Fitting a minibinder to a DUF4382 domain

The site on this target, a DUF4382 domain-containing protein from Bacteroidota, poses a problem of mixed chemistry. Nonpolar side chains on its strands lie beside loops bearing carboxylates, amides and hydroxyls. A binder has to cover nonpolar surface while repaying any polar group it deprives of water.

Target sequence: MKIRKTTLAAAFAATMFFVACDKDDKKPTTELSVHLTDNPYDATAVDVDIREVNVKVDGSDWISLPTHVGIYNLLDYQNGLDTLVCKGSIPAGRLQEVRFVLGSENSITIADTKYPLTIPSGSESGLKLKIDRDLRPVSDSIVVDFDAALSIFQEGTGDFKLKPVIKLK

Starting minibinder, 76 residues: QSSSDFTLKPEYNPKTGKWRAFVISKEPLKLGDKTILGYKVKRIGNQIWVIYLKSKKDFEELVKNLEKLKEELKKQ

Here is the predicted structure of the unmutated complex.
């Protein structure tokens, strides 16, 4: 009678081994938090309209993260302060790129006067940061410096331009 | 005068307790960062400079010197 129990146990173990090896091996994920900080421009307010944050992992297409869409006054996030702009699950692996997508409601305030900030044609590539970093297995966090001091300049009379410069801290 | 050449706009930052003044020209000027009449004038735009001050009293003194400052800025 012991032979029948041994045979059943061996067959069951072999079946479970094949199922566990072949079909359950899904790529693990990392919960990525993206924080924004600033190197300030000498203004009263610098408002940027953040619509999307996208990433690439292991040669992927752009992956859109759940983004806290809205207007961010960059001057609030200086001197060691930052703010969370997106958090979400992505495939584990090598984080290669981070991209910010801005809306049109970007502005700079000098004292009591508000000026539009416009992105010159062809300058949107500055909203993309190349990173070469292994993501931690369960969760990871990055801080991106939107360098307003290097990104903002005035052309002509009253025309402020945003040529974005972003960096990993 | 309510000079059409320059506008002076004070600002108090309650988070830092600091006063500053924005100097805004009617026309773009090529003036970079410079010390003029003892004021450190920092360029932040083609028509906009900032002067950091320690107090409201220092701003009031800047206002008293404004016409001399405007004359010096025009020489640049």
């Amino acid at each position: 009678m012991k032979i029948r129990k041994t045979t059943l146990a061996a067959a069951f173990a072999a079946t479970m081994f094949f199922v566990a090896c072949d079909k359950d091996d899904k790529k693990p994920t990392t919960e990525l938090s993206v924080h924004l900080t600033d190197n300030p421009y000498d203004a009263t307010a610098v408002d940027v309209d953040i619509r999307e944050v996208n990433v690439k992992v292991d040669g992927s297409d752009w992956i859109s993260l759940p983004t806290h869409v809205g207007i961010y006054n960059l001057l609030d996030y200086q001197n060691g302060l930052d703010t969370l702009v997106c958090k979400g699950s992505i495939p584990a692996g090598r984080l290669q790129e981070v991209r910010f997508v801005l809306g049109s409601e970007n502005s700079i305030t000098i004292a009591d006067t508000k000026y539009p900030l416009t992105i010159p044609s062809g300058s949107e590539s500055g909203l993309k940061l190349k990173i070469d970093r292994d993501l931690r297995p369960v969760s990871d966090s990055i801080v991106v410096d939107f360098d307003a001091a290097l990104s903002i300049f005035q052309e002509g009379t009253g025309d402020f331009k945003l040529k974005p410069v972003i960096k990993l801290k | 005068q309510s000079s059409s050449d320059f506008t002076l706009k004070p600002e108090y930052n309650p988070k830092t307790g600091k006063w500053r003044a924005f100097v805004i020209s009617k026309e773009p000027l090529k003036l970079g960062d410079k010390t003029i009449l003892g004021y450190k004038v920092k360029r932040i735009g083609n028509q906009i400079w900032v002067i950091y001050l320690k107090s409201k009293k220092d701003f009031e003194e800047l206002v008293k010197n404004l016409e001399k400052l405007k004359e010096e800025l025009k020489k640049q």

All structures and binding changes described here are predictions from computation, and none has been observed in an experiment. Each mutant is made from the running best, initially the starting design, and compared with it.

1. F22I brings a large predicted loss. The binder's Phe22, on strand 3, lies against the target's Ala43, Ile110 and Ala111, and with isoleucine there the binder cannot be placed reliably. A broad ring probably covers this nonpolar patch better than a smaller, branched side chain. The starting design stays.

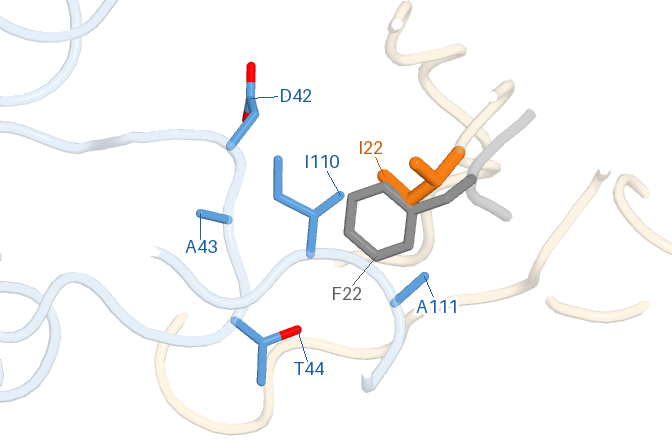
F22I near the target's Ala43, Ile110 and Ala111, with the old side chain gray, the new one orange and target residues blue. Dashes in these pictures mark polar contacts in a single prediction; the description keeps to bonds found in a majority of the models.

2. I44L ranks better and becomes the running best. On binder strand 5, either isomer touches the target's Asp42 and makes a backbone hydrogen bond to its Tyr41. Elsewhere, binder Arg20 gains a hydrogen bond to the backbone of target Asp42, while binder Lys15, Asn46 and Gln47 give up contacts. Moving the branch outward may ease the fit, but the contacts do not clearly explain the gain.

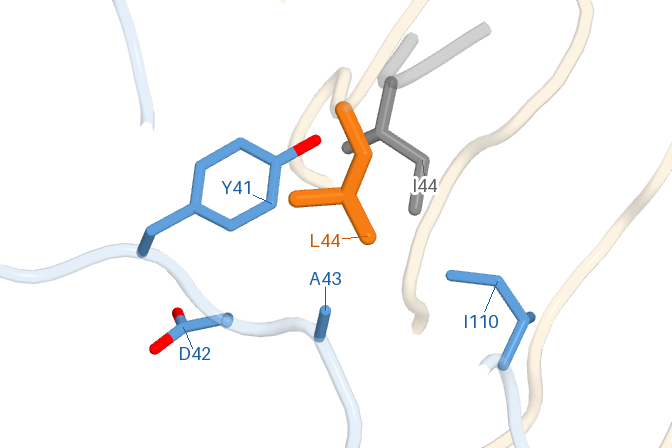
I44L beside the target's Tyr41, Asp42, Ala43 and Ile110.

3. K26Y ranks far worse and is dropped. Lys26, in a binder loop, only grazes the target's Thr157, yet the tyrosine mutant yields no dependable complex. So marginal a contact does not account for the result.

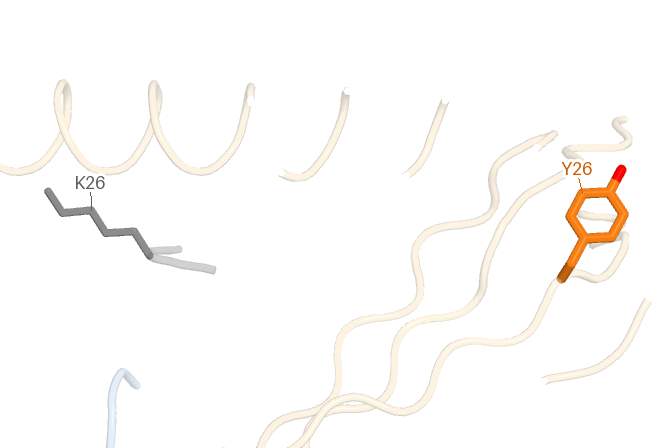
K26Y, with the mutant laid onto the earlier design's pose and no target residue close enough to draw.

4. G45F gives a predicted gain and is carried forward. Gly45, on binder strand 5, hardly reaches the target's Gln154, whereas the new ring meets target Ile108, Ile152, Phe153, Gln154 and Phe160. Filling this largely nonpolar space is the likely benefit. Binder Lys15 and Arg20 also gain salt bridges to target Asp76 and Asp42, respectively, although binder Leu44 loses its backbone hydrogen bond.

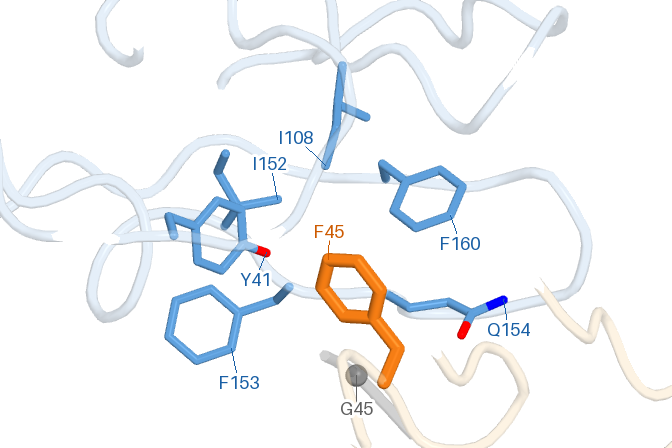
G45F among the target's Ile108, Ile152, Phe153, Gln154 and Phe160.

5. K15H/Q47D ranks better, and both loop swaps enter the running best. Binder position 15 trades its salt bridge with target Asp76 for a hydrogen bond to the backbone of target Leu75 and contact with target Gln78. Binder Asp47 hydrogen-bonds to the target's Gln154 and Thr157, as glutamine did, while the backbone bond to Gln154 passes to binder Asn46. Binder Lys42 loses its salt bridge to target Asp42, and binder Phe45 and Ile48 shed some aromatic contact. This mutant alone cannot divide the credit between the swaps.

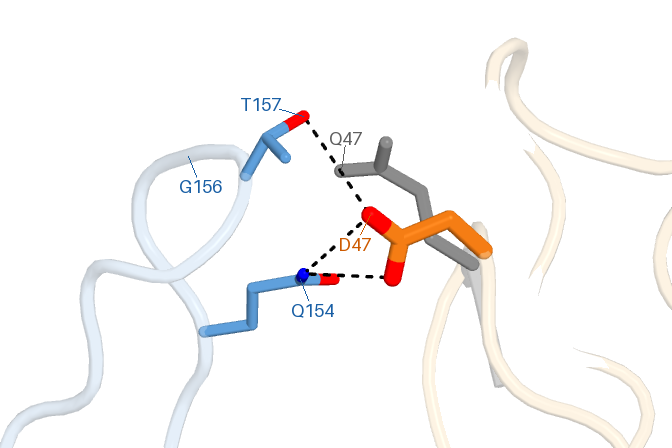
Q47D with the target's Gln154, Gly156 and Thr157.

6. H15K, a reversal, produces a predicted loss, so histidine stays. Binder Lys15 and Lys42 recover their salt bridges, but the histidine's contacts with target Leu75 and Gln78 disappear. This isolates a benefit from His15. A salt bridge must repay the cost of partly desolvating its charges, and here it seems worth less than a fitted ring with a hydrogen bond.

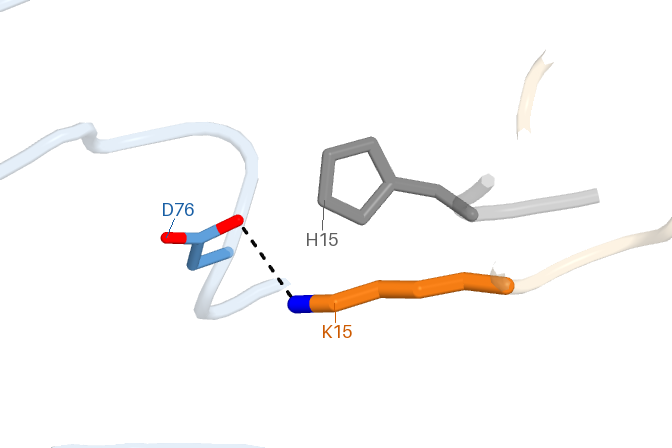
H15K near the target's Asp76, with the old binder laid onto the new pose.

7. E27K leaves the ranking about level and is not adopted. Neither side chain at this binder loop position keeps in contact with the target, which probably explains why reversing the charge is tolerated. Binder Arg20 loses its bond to the backbone of target Asp42 at no evident cost.

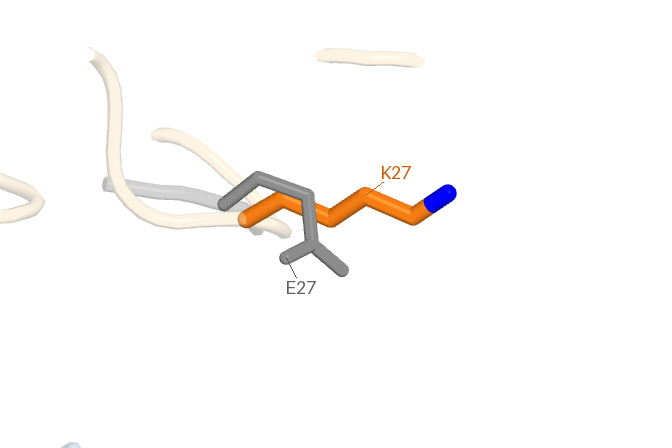
E27K, with no target residue near enough to be shown.

8. K9Y ranks worse and is set aside. Lys9, on binder strand 2, rests against the target's Ala111 and Asp112 and forms a salt bridge with the latter. Tyrosine touches the same residues but cannot pair charges, suggesting that this particular salt bridge is valuable.

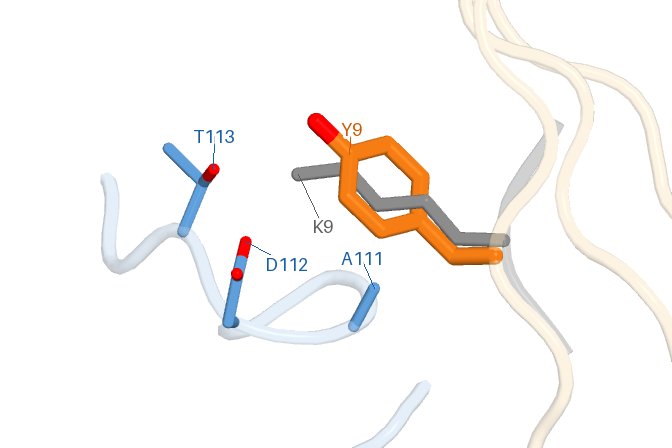
K9Y facing the target's Ala111, Asp112 and Thr113.

9. With K9L the predicted loss is large, and lysine is retained. No trustworthy bound arrangement emerges. Leucine, like tyrosine, offers no charge to the target's Asp112, and its shorter reach and lack of any polar group may make it the poorer substitute.

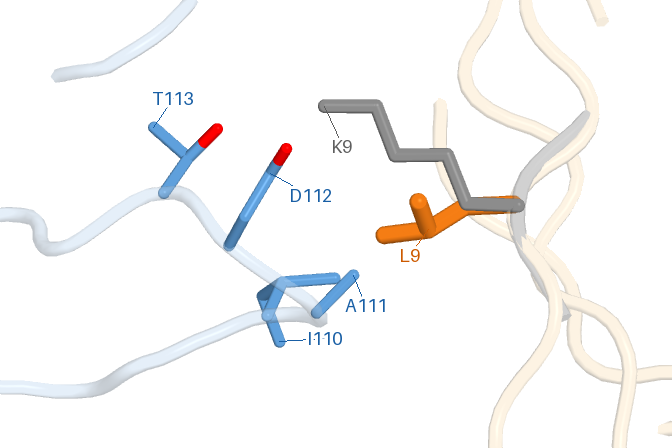
K9L laid onto the earlier design's pose, near the target's Ile110, Ala111, Asp112 and Thr113.

10. H15R/F22I ranks far worse, and neither swap is kept. Binder Arg15 replaces the histidine's interactions with a salt bridge to target Asp76, contact with target Leu75 and a hydrogen bond to the backbone of target Thr44. Binder Ile22 reaches the target's Ala111 but misses its Ile110. Binder Lys9 also parts from target Asp112, and binder Glu11 fits less closely against target Thr44. The first mutant casts suspicion on F22I, though the swaps are not separated here.

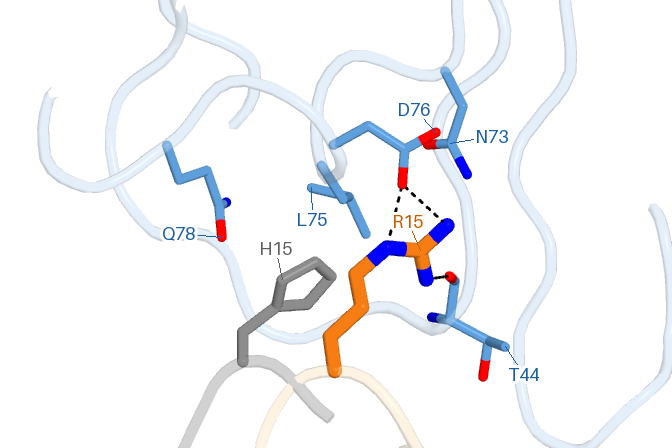
H15R near the target's Thr44, Leu75, Asp76 and Gln78.

11. K42N/I48K incurs a large predicted loss and is discarded. In the running best, binder Lys42 on strand 5 only brushes target Asp42, while binder Ile48 on strand 6 sits against target Ile110. The mutant's placement is too uncertain to assign contacts. Putting a charge on nonpolar surface is a plausible cause, but K42N may contribute.

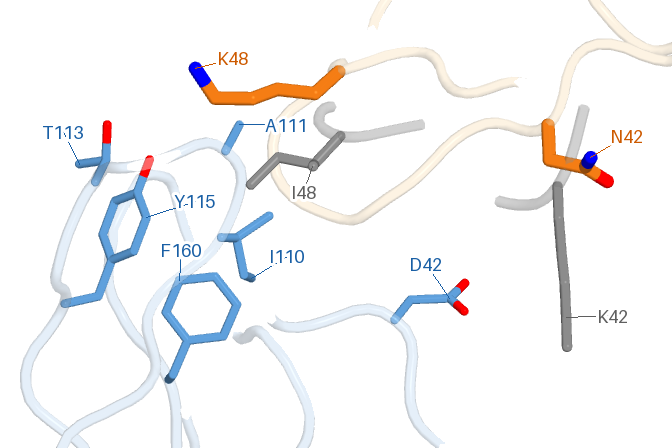
K42N/I48K with the target's Asp42, Ile110, Tyr115 and Phe160.

12. F22I, now alone on the current running best, again ranks far worse. Binder Ile22 keeps target Ala111 and loses target Ile110, while binder Lys9 and Glu11 suffer the same losses as in mutant 10. The swap is thus sufficient for a large drop without H15R. Phe22 stays, and its ring appears to help seat the neighboring polar contacts.

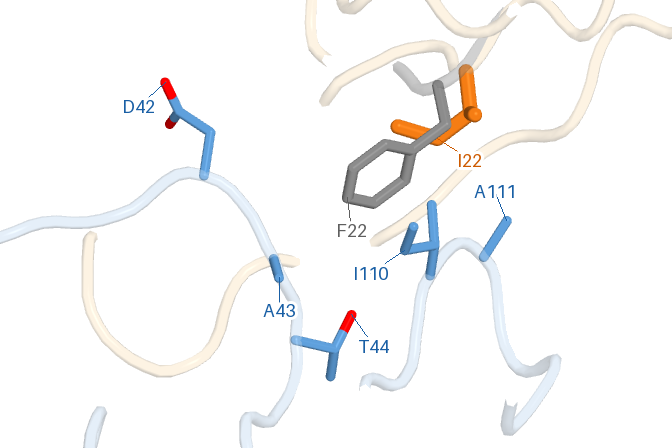
F22I beside the target's Ala43, Thr44, Ile110 and Ala111.

13. F45G/D47Q restores two starting residues at a predicted loss, leaving the running best unchanged. Binder Gly45 gives up the target's Ile108, Ile152 and Phe160, while binder Gln47 still hydrogen-bonds to target Gln154 and Thr157. Polar contacts regained by binder Lys42 and Leu44 do not compensate. Given mutant 4, the missing ring is the likelier cause.

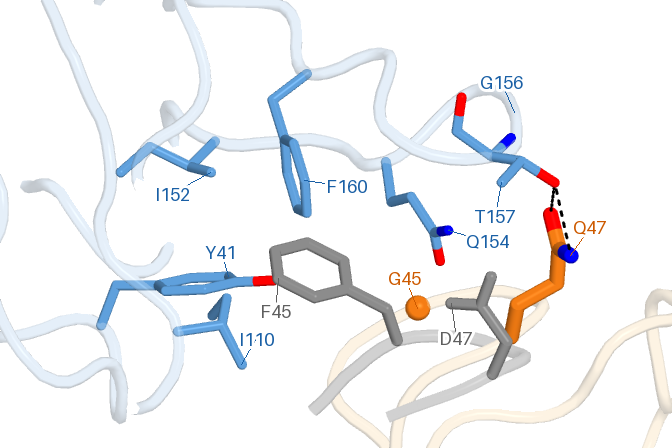
F45G/D47Q near the target's Ile152, Gln154, Thr157 and Phe160.

14. D47S ranks about the same, so aspartate remains. Binder Ser47 hydrogen-bonds to the target's Gln154 and lies against its Thr157, and binder Pro28 and Asn46 add contacts nearby. A negative charge therefore seems optional here. Binder Arg20 also loses its salt bridge and hydrogen bond to target Asp42, a loss that is either minor or offset.

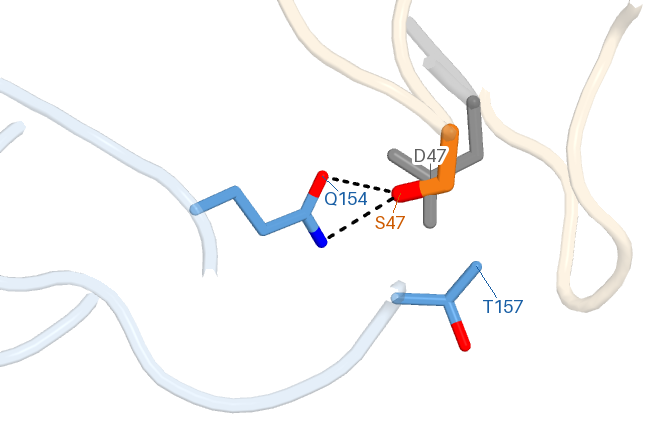
D47S with the target's Gln154 and Thr157.

15. H15S/I48R ranks far worse and is not kept. The binder finds no convincing position on the target. Serine may be too short to replace the histidine's contacts with target Leu75 and Gln78, and arginine brings a charge toward target Ile110. The parallel with mutant 11 points to binder position 48, without isolating it.

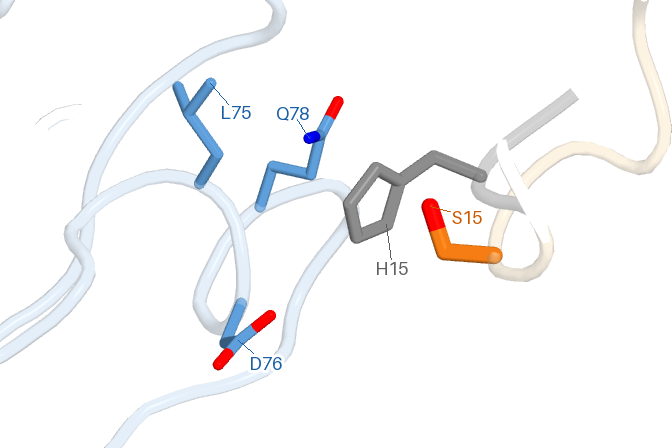
H15S laid onto the earlier design's pose, near the target's Leu75, Asp76 and Gln78.

16. R20H causes a large predicted loss, and arginine stays. From binder strand 3, Arg20 hydrogen-bonds to the backbone of the target's Asp42 and Ala43 and pairs with that aspartate's charge. Histidine scarcely reaches target Asp42, and binder His15 loses contact with target Gln78. Since mutant 14 tolerates losing the bonds to Asp42, arginine's reach and its bond to Ala43 may matter more than the salt bridge.

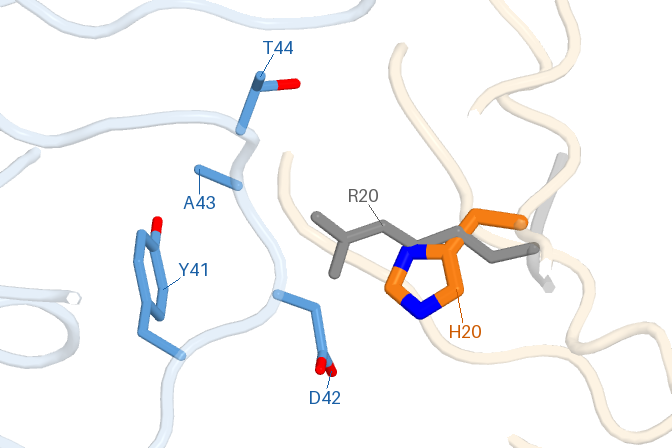
R20H opposite the target's Tyr41, Asp42, Ala43 and Thr44.

17. E11Y/R20F ranks far worse and is dropped. On binder strand 2, Tyr11 touches the target's Thr44 and Ala111 but lacks the glutamate's hydrogen bond to Thr44. Binder Phe20 only skims target Ala43 and makes none of arginine's polar bonds. Losing arginine could explain the result, as in mutant 16, so the effect of E11Y is unresolved.

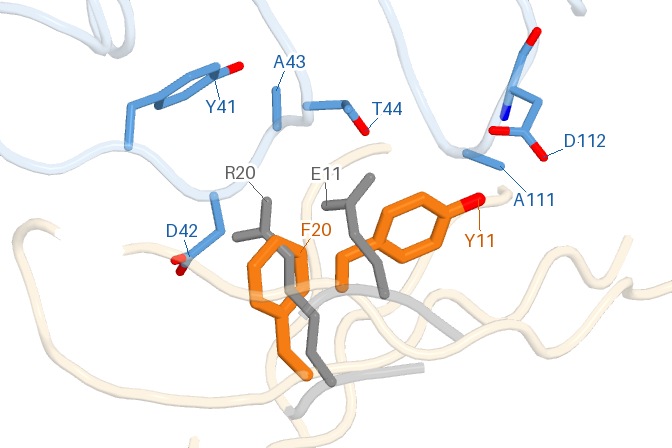
E11Y/R20F with the target's Asp42, Ala43, Thr44 and Ala111.

18. F22Y/I24M shows a large predicted loss, and the running best stands. Both swaps lie on binder strand 3, where Phe22 covers target Ile110 and Ala111 and Ile24 just reaches that isoleucine. The mutant gives no reliable complex to inspect. A hydroxyl may be costly to bury here, or methionine may disturb the fit.

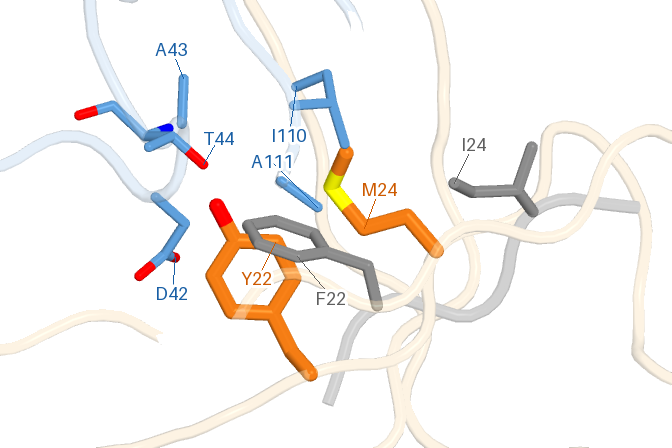
F22Y/I24M laid onto the earlier design's pose, near the target's Ala43, Ile110 and Ala111.

The best design overall is mutant 5, which carries K15H/I44L/G45F/Q47D. It ranks far better than the start, and its interface is predicted with confidence.

Final sequence: QSSSDFTLKPEYNPHTGKWRAFVISKEPLKLGDKTILGYKVKRLFNDIWVIYLKSKKDFEELVKNLEKLKEELKKQ

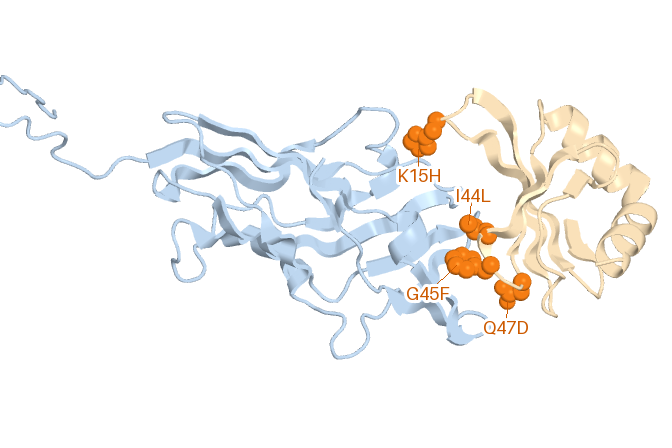
The whole final complex, with the target pale blue, the binder pale orange and side chains that differ from the start as orange spheres.

The predictions favor a binder that covers this target's nonpolar surface with aromatic rings: Phe22 over the target's Ile110 and Ala111, and Phe45 against its Ile108, Ile152 and Phe160. Aliphatic side chains complete the cover, with binder Leu44 along the target's Tyr41 to Ala43 and binder Ile48 on its Ile110.

Around these, the predictions favor polar groups matched to particular partners: binder Arg20 for the target's Asp42 and Ala43, binder Lys9 for its Asp112, and binder His15 for its Leu75 and Gln78. Aspartate and serine serve about equally at binder position 47, beside the target's Gln154 and Thr157. Binder Glu11, Asn46 and Tyr52 add hydrogen bonds whose separate worth is untested.

The swaps to avoid in the binder are those that remove the ring at 22 or 45, replace Arg20 with a ring of shorter reach, or take the charge from Lys9, along with tyrosine at 26 and probably a positive charge at 48. An extra salt bridge does not by itself bring a predicted gain, as lysine at 15 shows.